Designing a minibinder against a phospholipid transport system transporter-binding protein

A phenylalanine in a loop marks one edge of a mostly helical site on our target, the phospholipid transport system transporter-binding protein from Gammaproteobacteria. An 88-residue minibinder meets this site mainly with its first and fourth helices. Nothing here is measured: the structures and all effects on binding are computed.

Target: MMTGRFKVDDGSCRVEGELTFETVTDVLKQSDSVFKTGSGALVIDLSGVTRSDSAGVTLLMEWLRRARQADLELHFQQIPEQMRAIARTSGMEPLLQ

Starting binder: MYIKYMKNFRKIVVKNAPDQSKPFQELKQFFLSVVSKSKSDDKESLKDALLKIKRELKKFEKKNKKLAKNPDYIIFVLVVDVALDFLS

Predicted structure:
Amino acid sequence: MMTGRFKVDDGSCRVEGELTFETVTDVLKQSDSVFKTGSGALVIDLSGVTRSDSAGVTLLMEWLRRARQADLELHFQQIPEQMRAIARTSGMEPLLQ
Amino acid sequence: MYIKYMKNFRKIVVKNAPDQSKPFQELKQFFLSVVSKSKSDDKESLKDALLKIKRELKKFEKKNKKLAKNPDYIIFVLVVDVALDFLS
């Protein structure tokens, strides 16, 4: 079974499981409230991501877009090398911290 | 360079499920056509086309609220929104 989870833990967030074409819509839905109710800085830890693809990297870009609209400072931590490689090939790596 | 971004977005849209309403499928095909024909110096033409797609998607959603929960629609809107952001 392919799953992805977005977990909120007192001012920080983490992603566990897969960030792929099959999971990004569920993960995005799980993350909705963080961008509607948050303020200041938002940290999303990606160390729990076990597999990703182009859709997963594009979800990171959507989170950056939503953060900008909500006046949140979004930082990603522990971006897996697989996702960095995809971002690099797509020209998106400079957008990731 | 936005061309690499668009190549990534094209892969996502191609992979989306085909079982959708004909007007929605036509918008996806229009997106693919515009992206495949775009050149590095034609950024404004691409942006204008994507804005048109976004407006049409909003019309579809107003006519059918269940569409907003459809995963294929959600992925396509996500791709369009991110693509527009990169071109802004």
């Amino acid at each position: 079974m392919m799953t992805g989870r977005f977990k909120v833990d007192d001012g920080s967030c983490r992603v566990e499981g897969e960030l792929t074409f099959e999971t990004v819509t569920d993960v995005l839905k799980q993350s909705d409230s963080v961008f509607k109710t948050g303020s200041g800085a938002l940290v999303i830890d990606l160390s729990g991501v076990t597999r990703s693809d182009s859709a997963g990297v594009t979800l990171l870009m959507e989170w950056l877009r939503r953060a900008r609209q909500a006046d949140l400072e979004l930082h990603f931590q522990q971006i897996p090398e697989q996702m960095r490689a995809i971002a690099r090939t797509s020209g998106m790596e400079p957008l990731l911290q | 360079m936005y061309i690499k971004y668009m190549k990534n977005f094209r892969k996502i849209v191609v992979k989306n499920a085909p079982d959708q309403s004909k007007p929605f499928q036509e918008l996806k095909q229009f997106f693919l056509s515009v992206v495949s024909k775009s050149k590095s110096d034609d950024k404004e033409s691409l942006k204008d086309a994507l804005l048109k797609i976004k407006r049409e998607l909003k019309k579809f959603e107003k006519k059918n609220k269940k569409l907003a929960k459809n995963p294929d629609y959600i992925i396509f809107v996500l791709v369009v929104d991110v693509a527009l952001d990169f071109l802004s």

Each trial makes replacements in the binder and compares the variant with the parent sequence, the best design up to that point.

Trial 1. Would changing tyrosine 5 to serine, asparagine 16 to aspartate, isoleucine 74 to leucine and isoleucine 75 to valine weaken binding? Tyr5 lies along the target's Ser90 to Met92, both isoleucines touch its Thr25, and Asn16 has no stable partner. Result: No, predicted binding improves, and this becomes the parent sequence. The binder shifts. Ser5 hydrogen-bonds to the target backbone at Ser90 and Gly91, Asp16 hydrogen-bonds to target Ser54, and Val75 moves to target Phe21 and Ala55. The new polar anchors may help, though no replacement is tested alone.

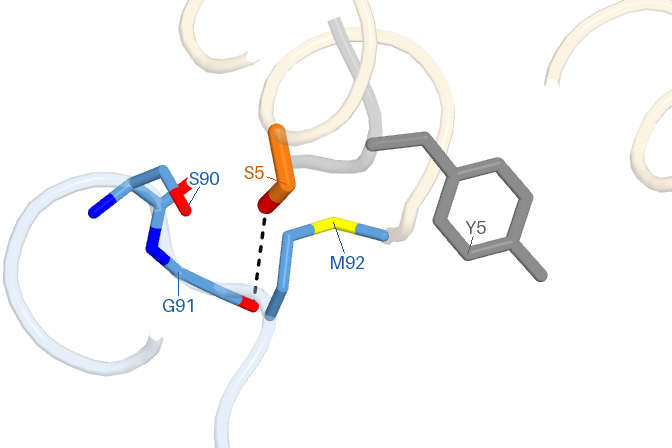
Tyrosine 5 to serine beside target Ser90, Gly91 and Met92, with the old side chain gray, the new one orange and target residues blue. The close-ups each come from a single predicted structure, whose polar contacts are dashed; the discussion ignores those that don't recur across predictions.

Trial 2. Is the binder worse after changing tyrosine 2 to phenylalanine, asparagine 8 to aspartate, aspartate 81 to glutamate and aspartate 85 to threonine? Tyr2 rests on the target's Met92, Pro94 and Leu95, and Asp85 forms a salt bridge with its Arg68; the other two are marginal contacts. Result: Yes, predicted binding is far worse. No reliable bound arrangement emerges. Threonine cannot form the salt bridge, which is one possible cause.

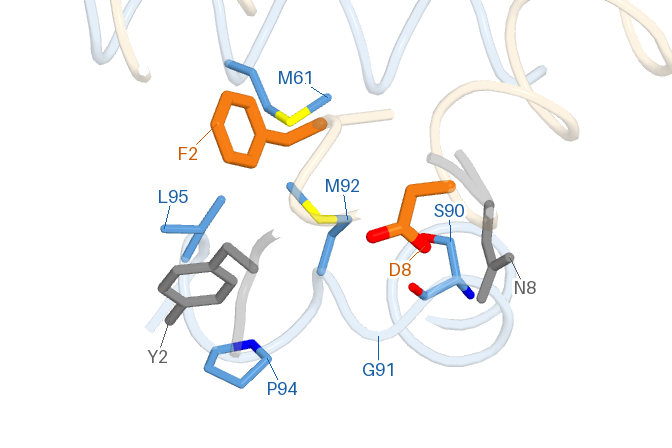
Tyrosine 2 to phenylalanine and asparagine 8 to aspartate, overlaid on the parent pose near target Ser90, Met92 and Pro94.

Trial 3. Is binding preserved on changing serine 5 to leucine, leucine 74 to valine and aspartate 81 to asparagine? Ser5 bonds to the target backbone, Leu74 touches target Thr25, and Asp81 grazes target Arg65. Result: No, predicted binding falls sharply. The binder moves, Leu5 only brushes target Ser90, and binder Tyr2 leaves target Pro94 and Leu95. Losing serine's hydrogen bonds plausibly loosens this end of the interface.

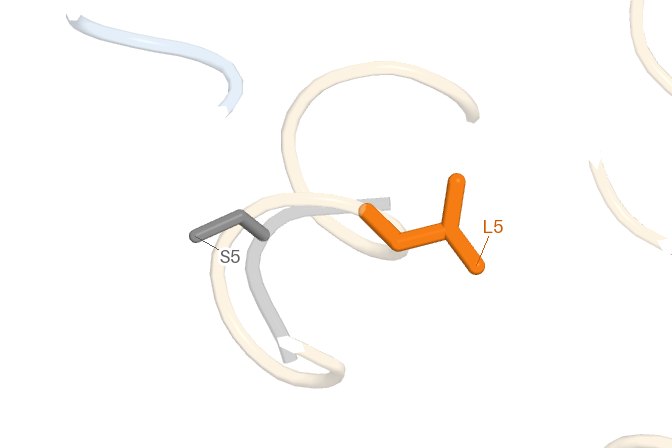
Serine 5 to leucine, with no target residue near enough to draw.

Trial 4. Would changing aspartate 16 to glutamate, leucine 78 to glutamine and aspartate 81 to asparagine weaken binding? Asp16 bonds to the target's Ser54, Leu78 sits against its Leu28, Thr58 and Glu62, and Asp81 skims its Arg65. Result: Yes, greatly, by prediction. The model cannot place the binder with confidence. Glutamate may overreach the serine, and glutamine puts a polar amide where a hydrocarbon fits.

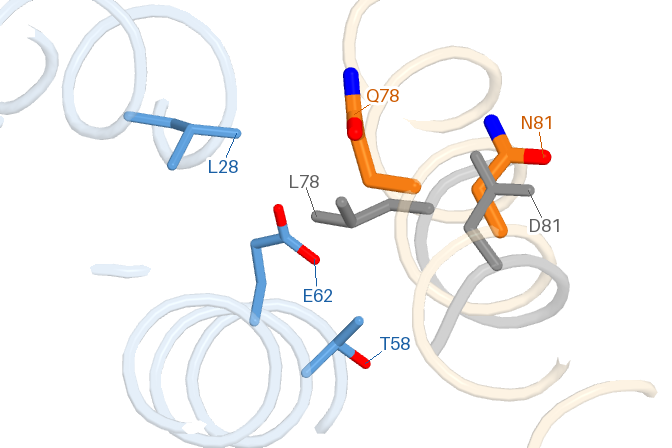
Leucine 78 to glutamine and aspartate 81 to asparagine, overlaid on the parent pose near target Leu28, Thr58 and Glu62.

Trial 5. Is the binder worse after changing only leucine 78 to isoleucine? This fourth-helix leucine touches the target's Leu28, Thr58 and Glu62. Result: No, it is predicted to bind better and becomes the parent sequence. Ile78 keeps Thr58 and Glu62, and binder Val75 also reaches Thr58, although binder Asp16 loses a hydrogen bond. Branching nearer the backbone may suit this surface, but the contacts do not clearly explain the gain.

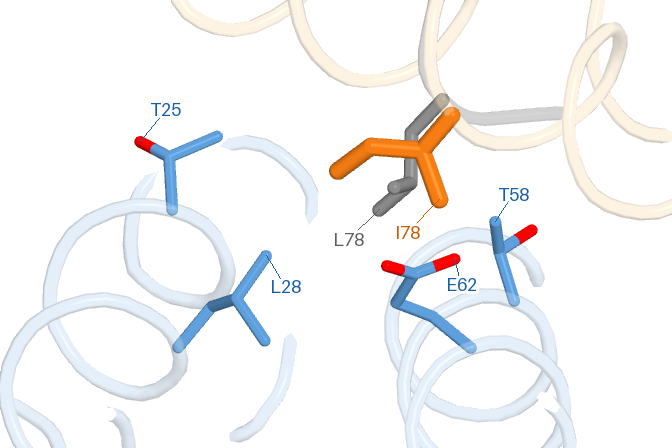
Leucine 78 to isoleucine among target Thr25, Leu28, Thr58 and Glu62.

Trial 6. Is binding preserved on changing alanine 17 to aspartate, glutamine 20 to lysine and aspartate 72 to histidine? Ala17 and Asp72 touch the target's Phe21, while Gln20 has no lasting contact. Result: No, predicted binding is reduced. Both Phe21 contacts survive, and His72 adds target Glu22. Binder Asp16 regains its hydrogen bond but nears the like-charged target Asp53, and binder Tyr2 leaves target Met92. These mixed changes identify no clear cause.

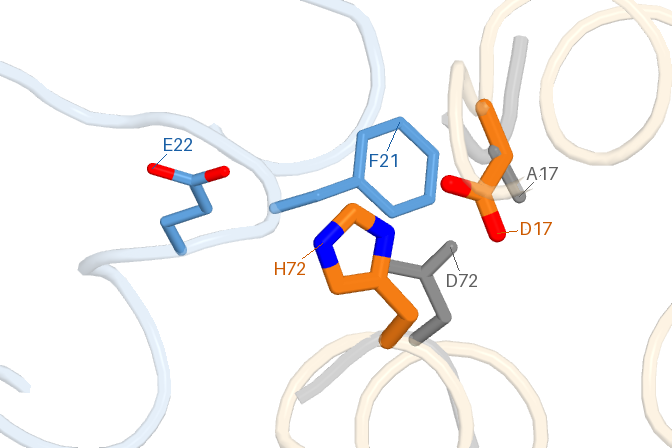
Aspartate 72 to histidine and alanine 17 to aspartate beside target Phe21 and Glu22.

Trial 7. Would changing asparagine 8 to serine, valine 75 to phenylalanine and valine 79 to histidine weaken binding? Asn8 touches the target's Ser90, both valines its Thr58, and Val75 also its Phe21 and Ala55. Result: Yes, predicted binding is much weaker. No dependable complex is found. Two rings replacing compact side chains may crowd the target helix.

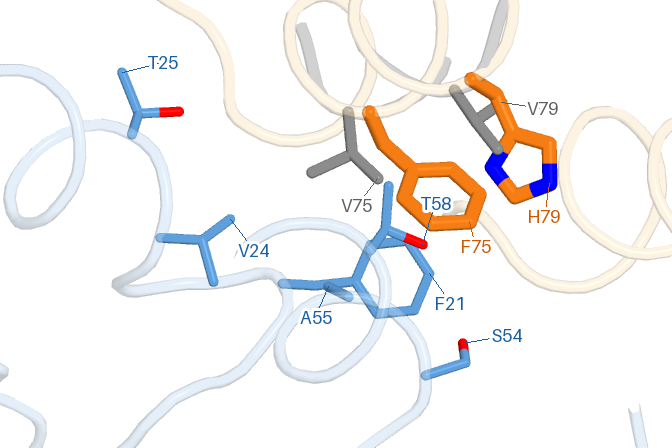
Valine 75 to phenylalanine and valine 79 to histidine near target Phe21, Ala55 and Thr58.

Trial 8. Is the binder worse after changing only phenylalanine 9 to serine? This first-helix ring nestles among the target's Ser54, Val57, Thr58 and Ser90. Result: Yes, it is predicted to bind far worse. This one replacement leaves the binding position uncertain, probably because a small polar side chain cannot fill the space the ring occupies.

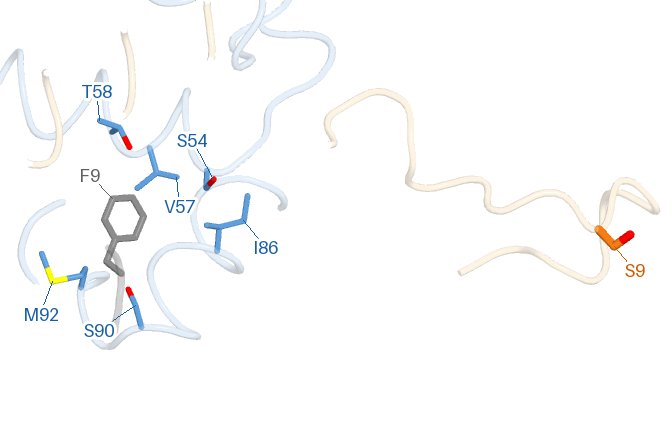
Phenylalanine 9 to serine, overlaid on the parent pose near target Val57, Thr58 and Ser90.

Trial 9. Is binding preserved on changing phenylalanine 9 to leucine, proline 71 to alanine and isoleucine 78 to methionine? Phe9 sits among the target's Ser54, Val57, Thr58 and Ser90, Pro71 grazes the region around its Phe21, and Ile78 touches its Thr58 and Glu62. Result: No, predicted binding drops steeply. The binder shifts, and although Met78 adds target Leu59, Leu9 holds no stable contact. This suggests that hydrophobicity at position 9 is insufficient without the right shape.

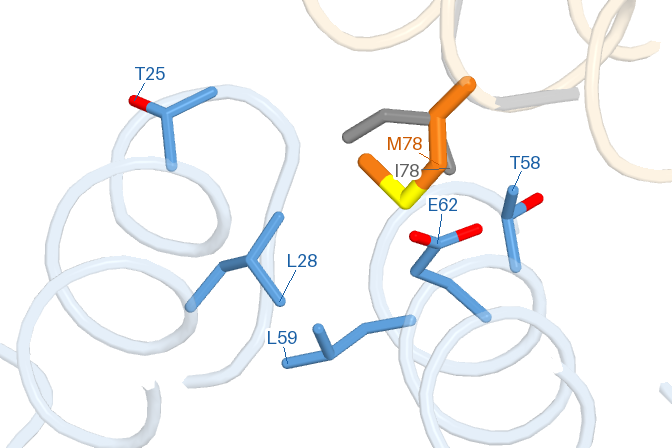
Isoleucine 78 to methionine beside target Thr58, Leu59 and Glu62.

Trial 10. Would changing isoleucine 12 to valine, leucine 74 to phenylalanine, isoleucine 78 to glutamine and aspartate 81 to asparagine weaken binding? In order, these touch the target's Ser90, its Thr25, its Thr58 and Glu62, and, faintly, its Arg65. Result: Yes, the predicted loss is large. The binder has no trustworthy placement. Gln78 and Asn81 recur from trial 4, making both suspects without separating them.

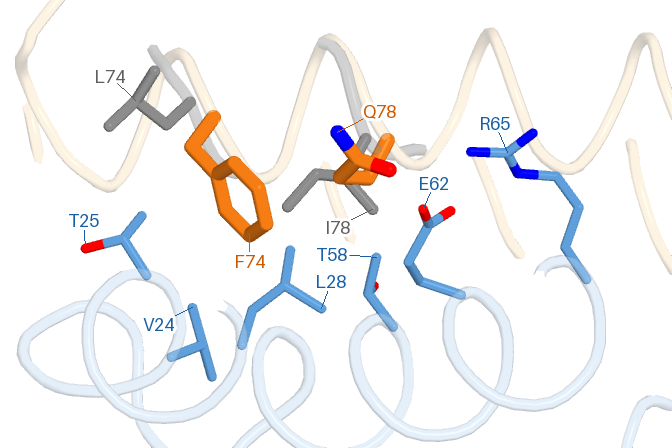
Isoleucine 78 to glutamine and leucine 74 to phenylalanine near target Thr25, Leu28 and Glu62.

Trial 11. Is the binder worse after changing tyrosine 2 to glycine, valine 13 to glutamine and leucine 74 to glutamine? Tyr2 covers the target's Met92, Pro94 and Leu95, Val13 meets its Phe21, and Leu74 its Thr25. Result: Yes, predicted binding is much worse. No convincing complex forms, perhaps because nonpolar surface is removed at three separate places.

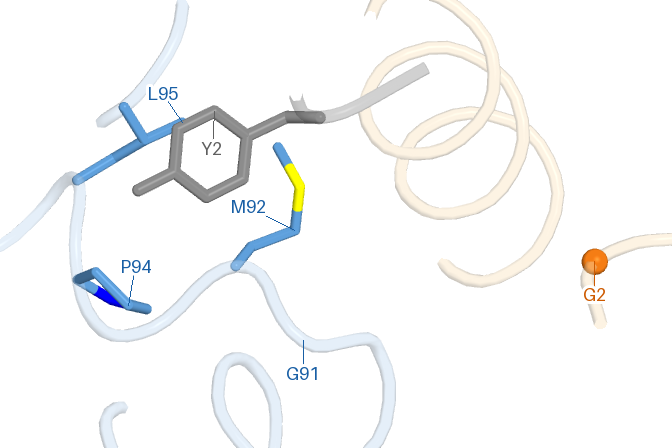
Tyrosine 2 to glycine, overlaid on the parent pose near target Met92, Pro94 and Leu95.

Trial 12. Is binding preserved on changing aspartate 72 to histidine, valine 79 to leucine and valine 82 to threonine? Asp72 touches the target's Phe21, Val79 its Thr58, and Val82 its Met61 and Glu62. Result: Predicted binding is preserved and improved, giving a new parent sequence. His72 keeps Phe21 and hydrogen-bonds to target Glu22, Leu79 keeps Thr58, and Thr82 lies against target Glu62 and Arg65. Neutral polar groups may suit these charged neighbours, though the three replacements share the credit.

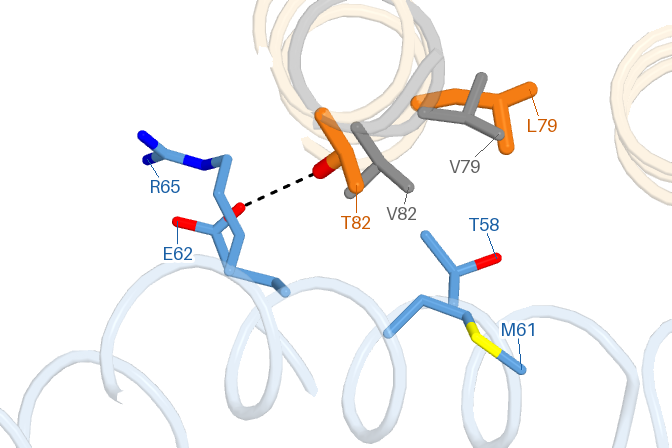
Valine 82 to threonine and valine 79 to leucine beside target Thr58, Met61, Glu62 and Arg65.

Trial 13. Would changing serine 5 to threonine, leucine 74 to isoleucine and threonine 82 to isoleucine weaken binding? Ser5 bonds to the target backbone at Ser90 and Gly91, Leu74 touches target Thr25, and Thr82 meets target Glu62 and Arg65. Result: Yes, by a wide predicted margin. Thr5 makes neither hydrogen bond despite its hydroxyl, binder Tyr2 leaves target Pro94 and Leu95, and Ile82 trades Arg65 for target Met61. Even an extra methyl may hinder the close approach at position 5.

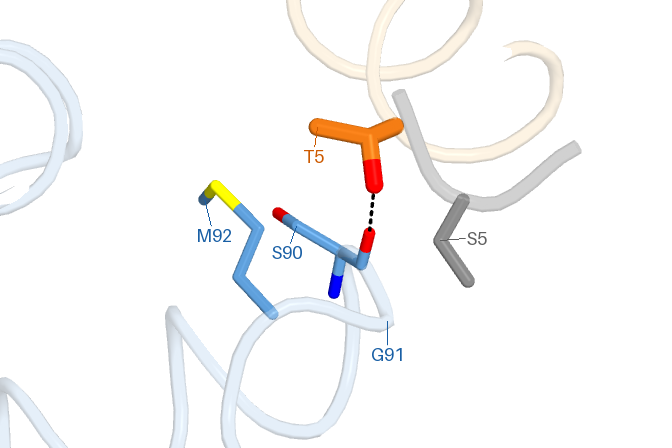
Serine 5 to threonine beside target Ser90, Gly91 and Met92.

Trial 14. Is the binder worse after changing phenylalanine 9 to tryptophan, leucine 74 to isoleucine and phenylalanine 86 to tyrosine? Phe9 touches the target's Val57, Thr58, Ser90 and Met92, Leu74 its Thr25, and Phe86 just reaches its Arg68. Result: Yes, predicted binding is far worse. Trp9 adds target Ser54, Met61 and Ile86 and hydrogen-bonds to Thr58, while Tyr86 has no firm contact and binder Tyr2 loses target Pro94. The larger ring may disturb the surrounding fit, but the contacts leave the cause open.

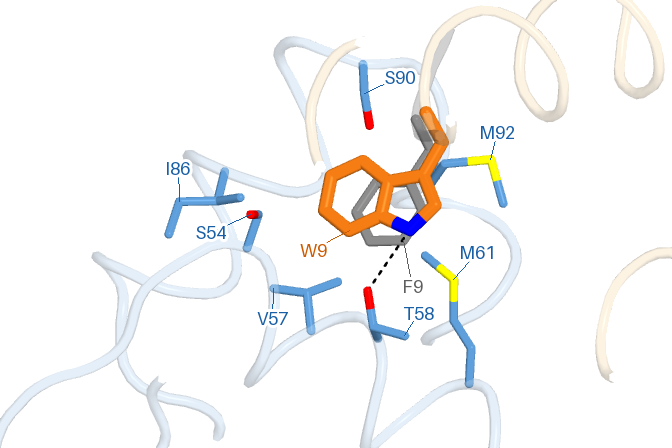
Phenylalanine 9 to tryptophan among target Val57, Thr58, Met61, Ile86 and Met92.

Trial 15. Is binding preserved on changing alanine 17 to aspartate, lysine 66 to glutamate and phenylalanine 76 to histidine? Ala17 touches the target's Phe21, Phe76 skims it, and Lys66 has no regular partner. Result: Preserved and improved, by prediction, so this becomes the parent sequence. The replaced positions keep the same contacts, while binder Phe9 gains target Ser54 and Met61, suggesting an indirect effect. With Asp17 and His72 now both present, trial 6 may reflect Lys20 or its different background.

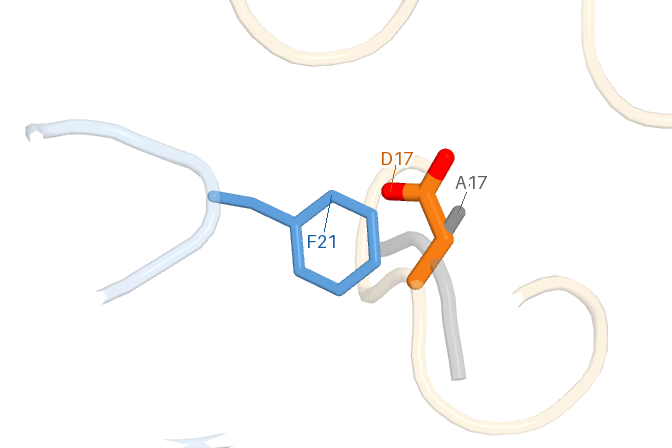
Alanine 17 to aspartate beside target Phe21.

Trial 16. Would changing arginine 10 to valine, serine 21 to alanine, serine 33 to lysine and lysine 65 to proline weaken binding? None consistently touches the target. Result: No, predicted binding is about the same, and the parent sequence stays. The new side chains also make no lasting contact, which probably explains the tolerance despite a few contacts lost elsewhere.

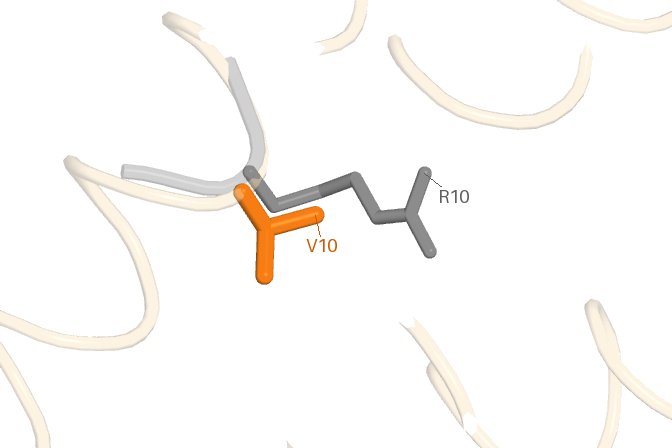
Arginine 10 to valine, with no target residue within drawing range.

Trial 17. Is the binder worse after changing phenylalanine 9 to serine, isoleucine 12 to glutamate and leucine 79 to valine? Phe9 is surrounded by target residues including Val57, Met61 and Met92; Ile12 touches target Thr89 and Ser90, and Leu79 target Thr58 and Met61. Result: Yes, predicted binding is far weaker. The model settles on no clear arrangement. Given trial 8, losing the ring could be sufficient.

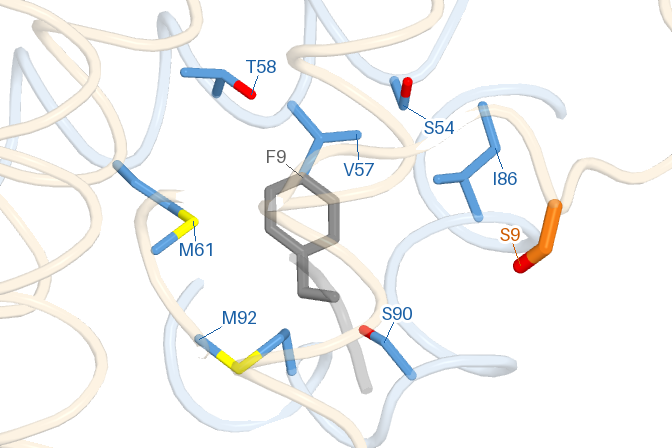
Phenylalanine 9 to serine, overlaid on the parent pose near target Val57, Met61 and Met92.

Trial 18. Is binding preserved on changing tyrosine 2 to methionine, histidine 72 to asparagine and threonine 82 to valine? Tyr2 rests on the target's Pro94 and Leu95, while His72 and Thr82 hydrogen-bond to its Glu22 and Glu62, respectively. Result: No, predicted binding is greatly reduced. Met2 loses hold, both glutamate bonds disappear, and the binder shifts, breaking its Ser5 hydrogen bonds too. Several anchors probably fail together.

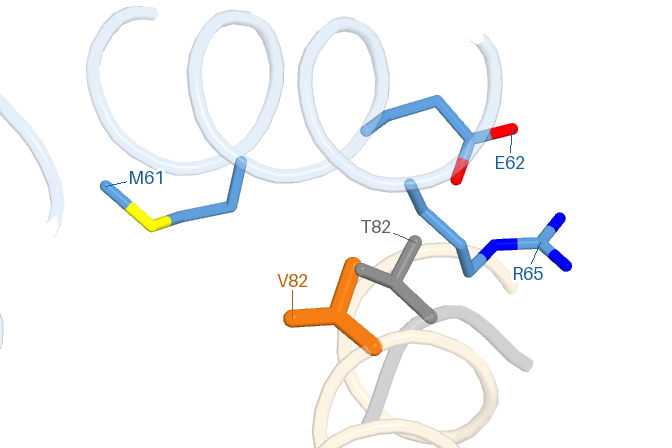
Threonine 82 to valine beside target Met61, Glu62 and Arg65.

The best design is that of trial 15, which also carries the replacements from trials 1, 5 and 12. Its modelled interface is confident, and its predicted binding is far better than the starting binder's.

Final binder: MYIKSMKNFRKIVVKDDPDQSKPFQELKQFFLSVVSKSKSDDKESLKDALLKIKRELKKFEKKNKELAKNPHYLVHVILVDTALDFLS

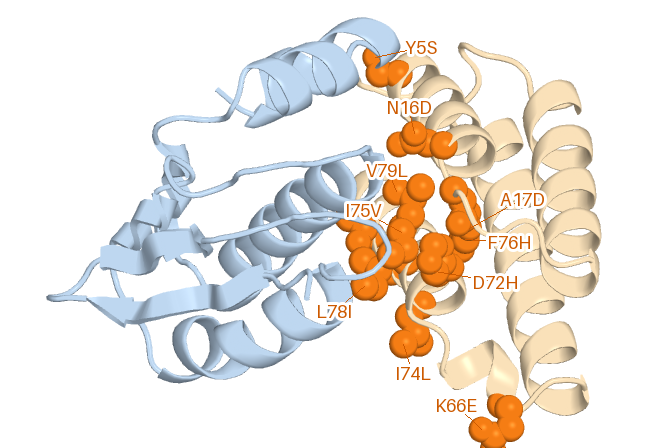
The whole final complex, with the target pale blue, the binder pale orange and side chains that differ from the start as orange spheres.

What does this target want? The predictions favor a hydrophobic centre with polar anchors around it. Binder Phe9 belongs against target Val57, Thr58, Met61 and Met92, supported by aliphatic Leu74, Val75, Ile78 and Leu79 on the fourth helix. At one end, they favor binder Tyr2 over target Pro94 and Leu95, and a small Ser5 bonding to the backbone of target Ser90 and Gly91. Near target Phe21, they favor binder Asp16 bonding to target Ser54 and binder His72 to target Glu22. Binder Thr82 offers a hydroxyl to target Glu62.

The predictions argue against replacing the ring at binder position 9, enlarging position 5, placing rings at 75 and 79 together, or putting glutamine at 74 or 78. Only the preferences for phenylalanine over serine at 9 and isoleucine over leucine at 78 rest on single replacements; the others are inferred from replacements made together.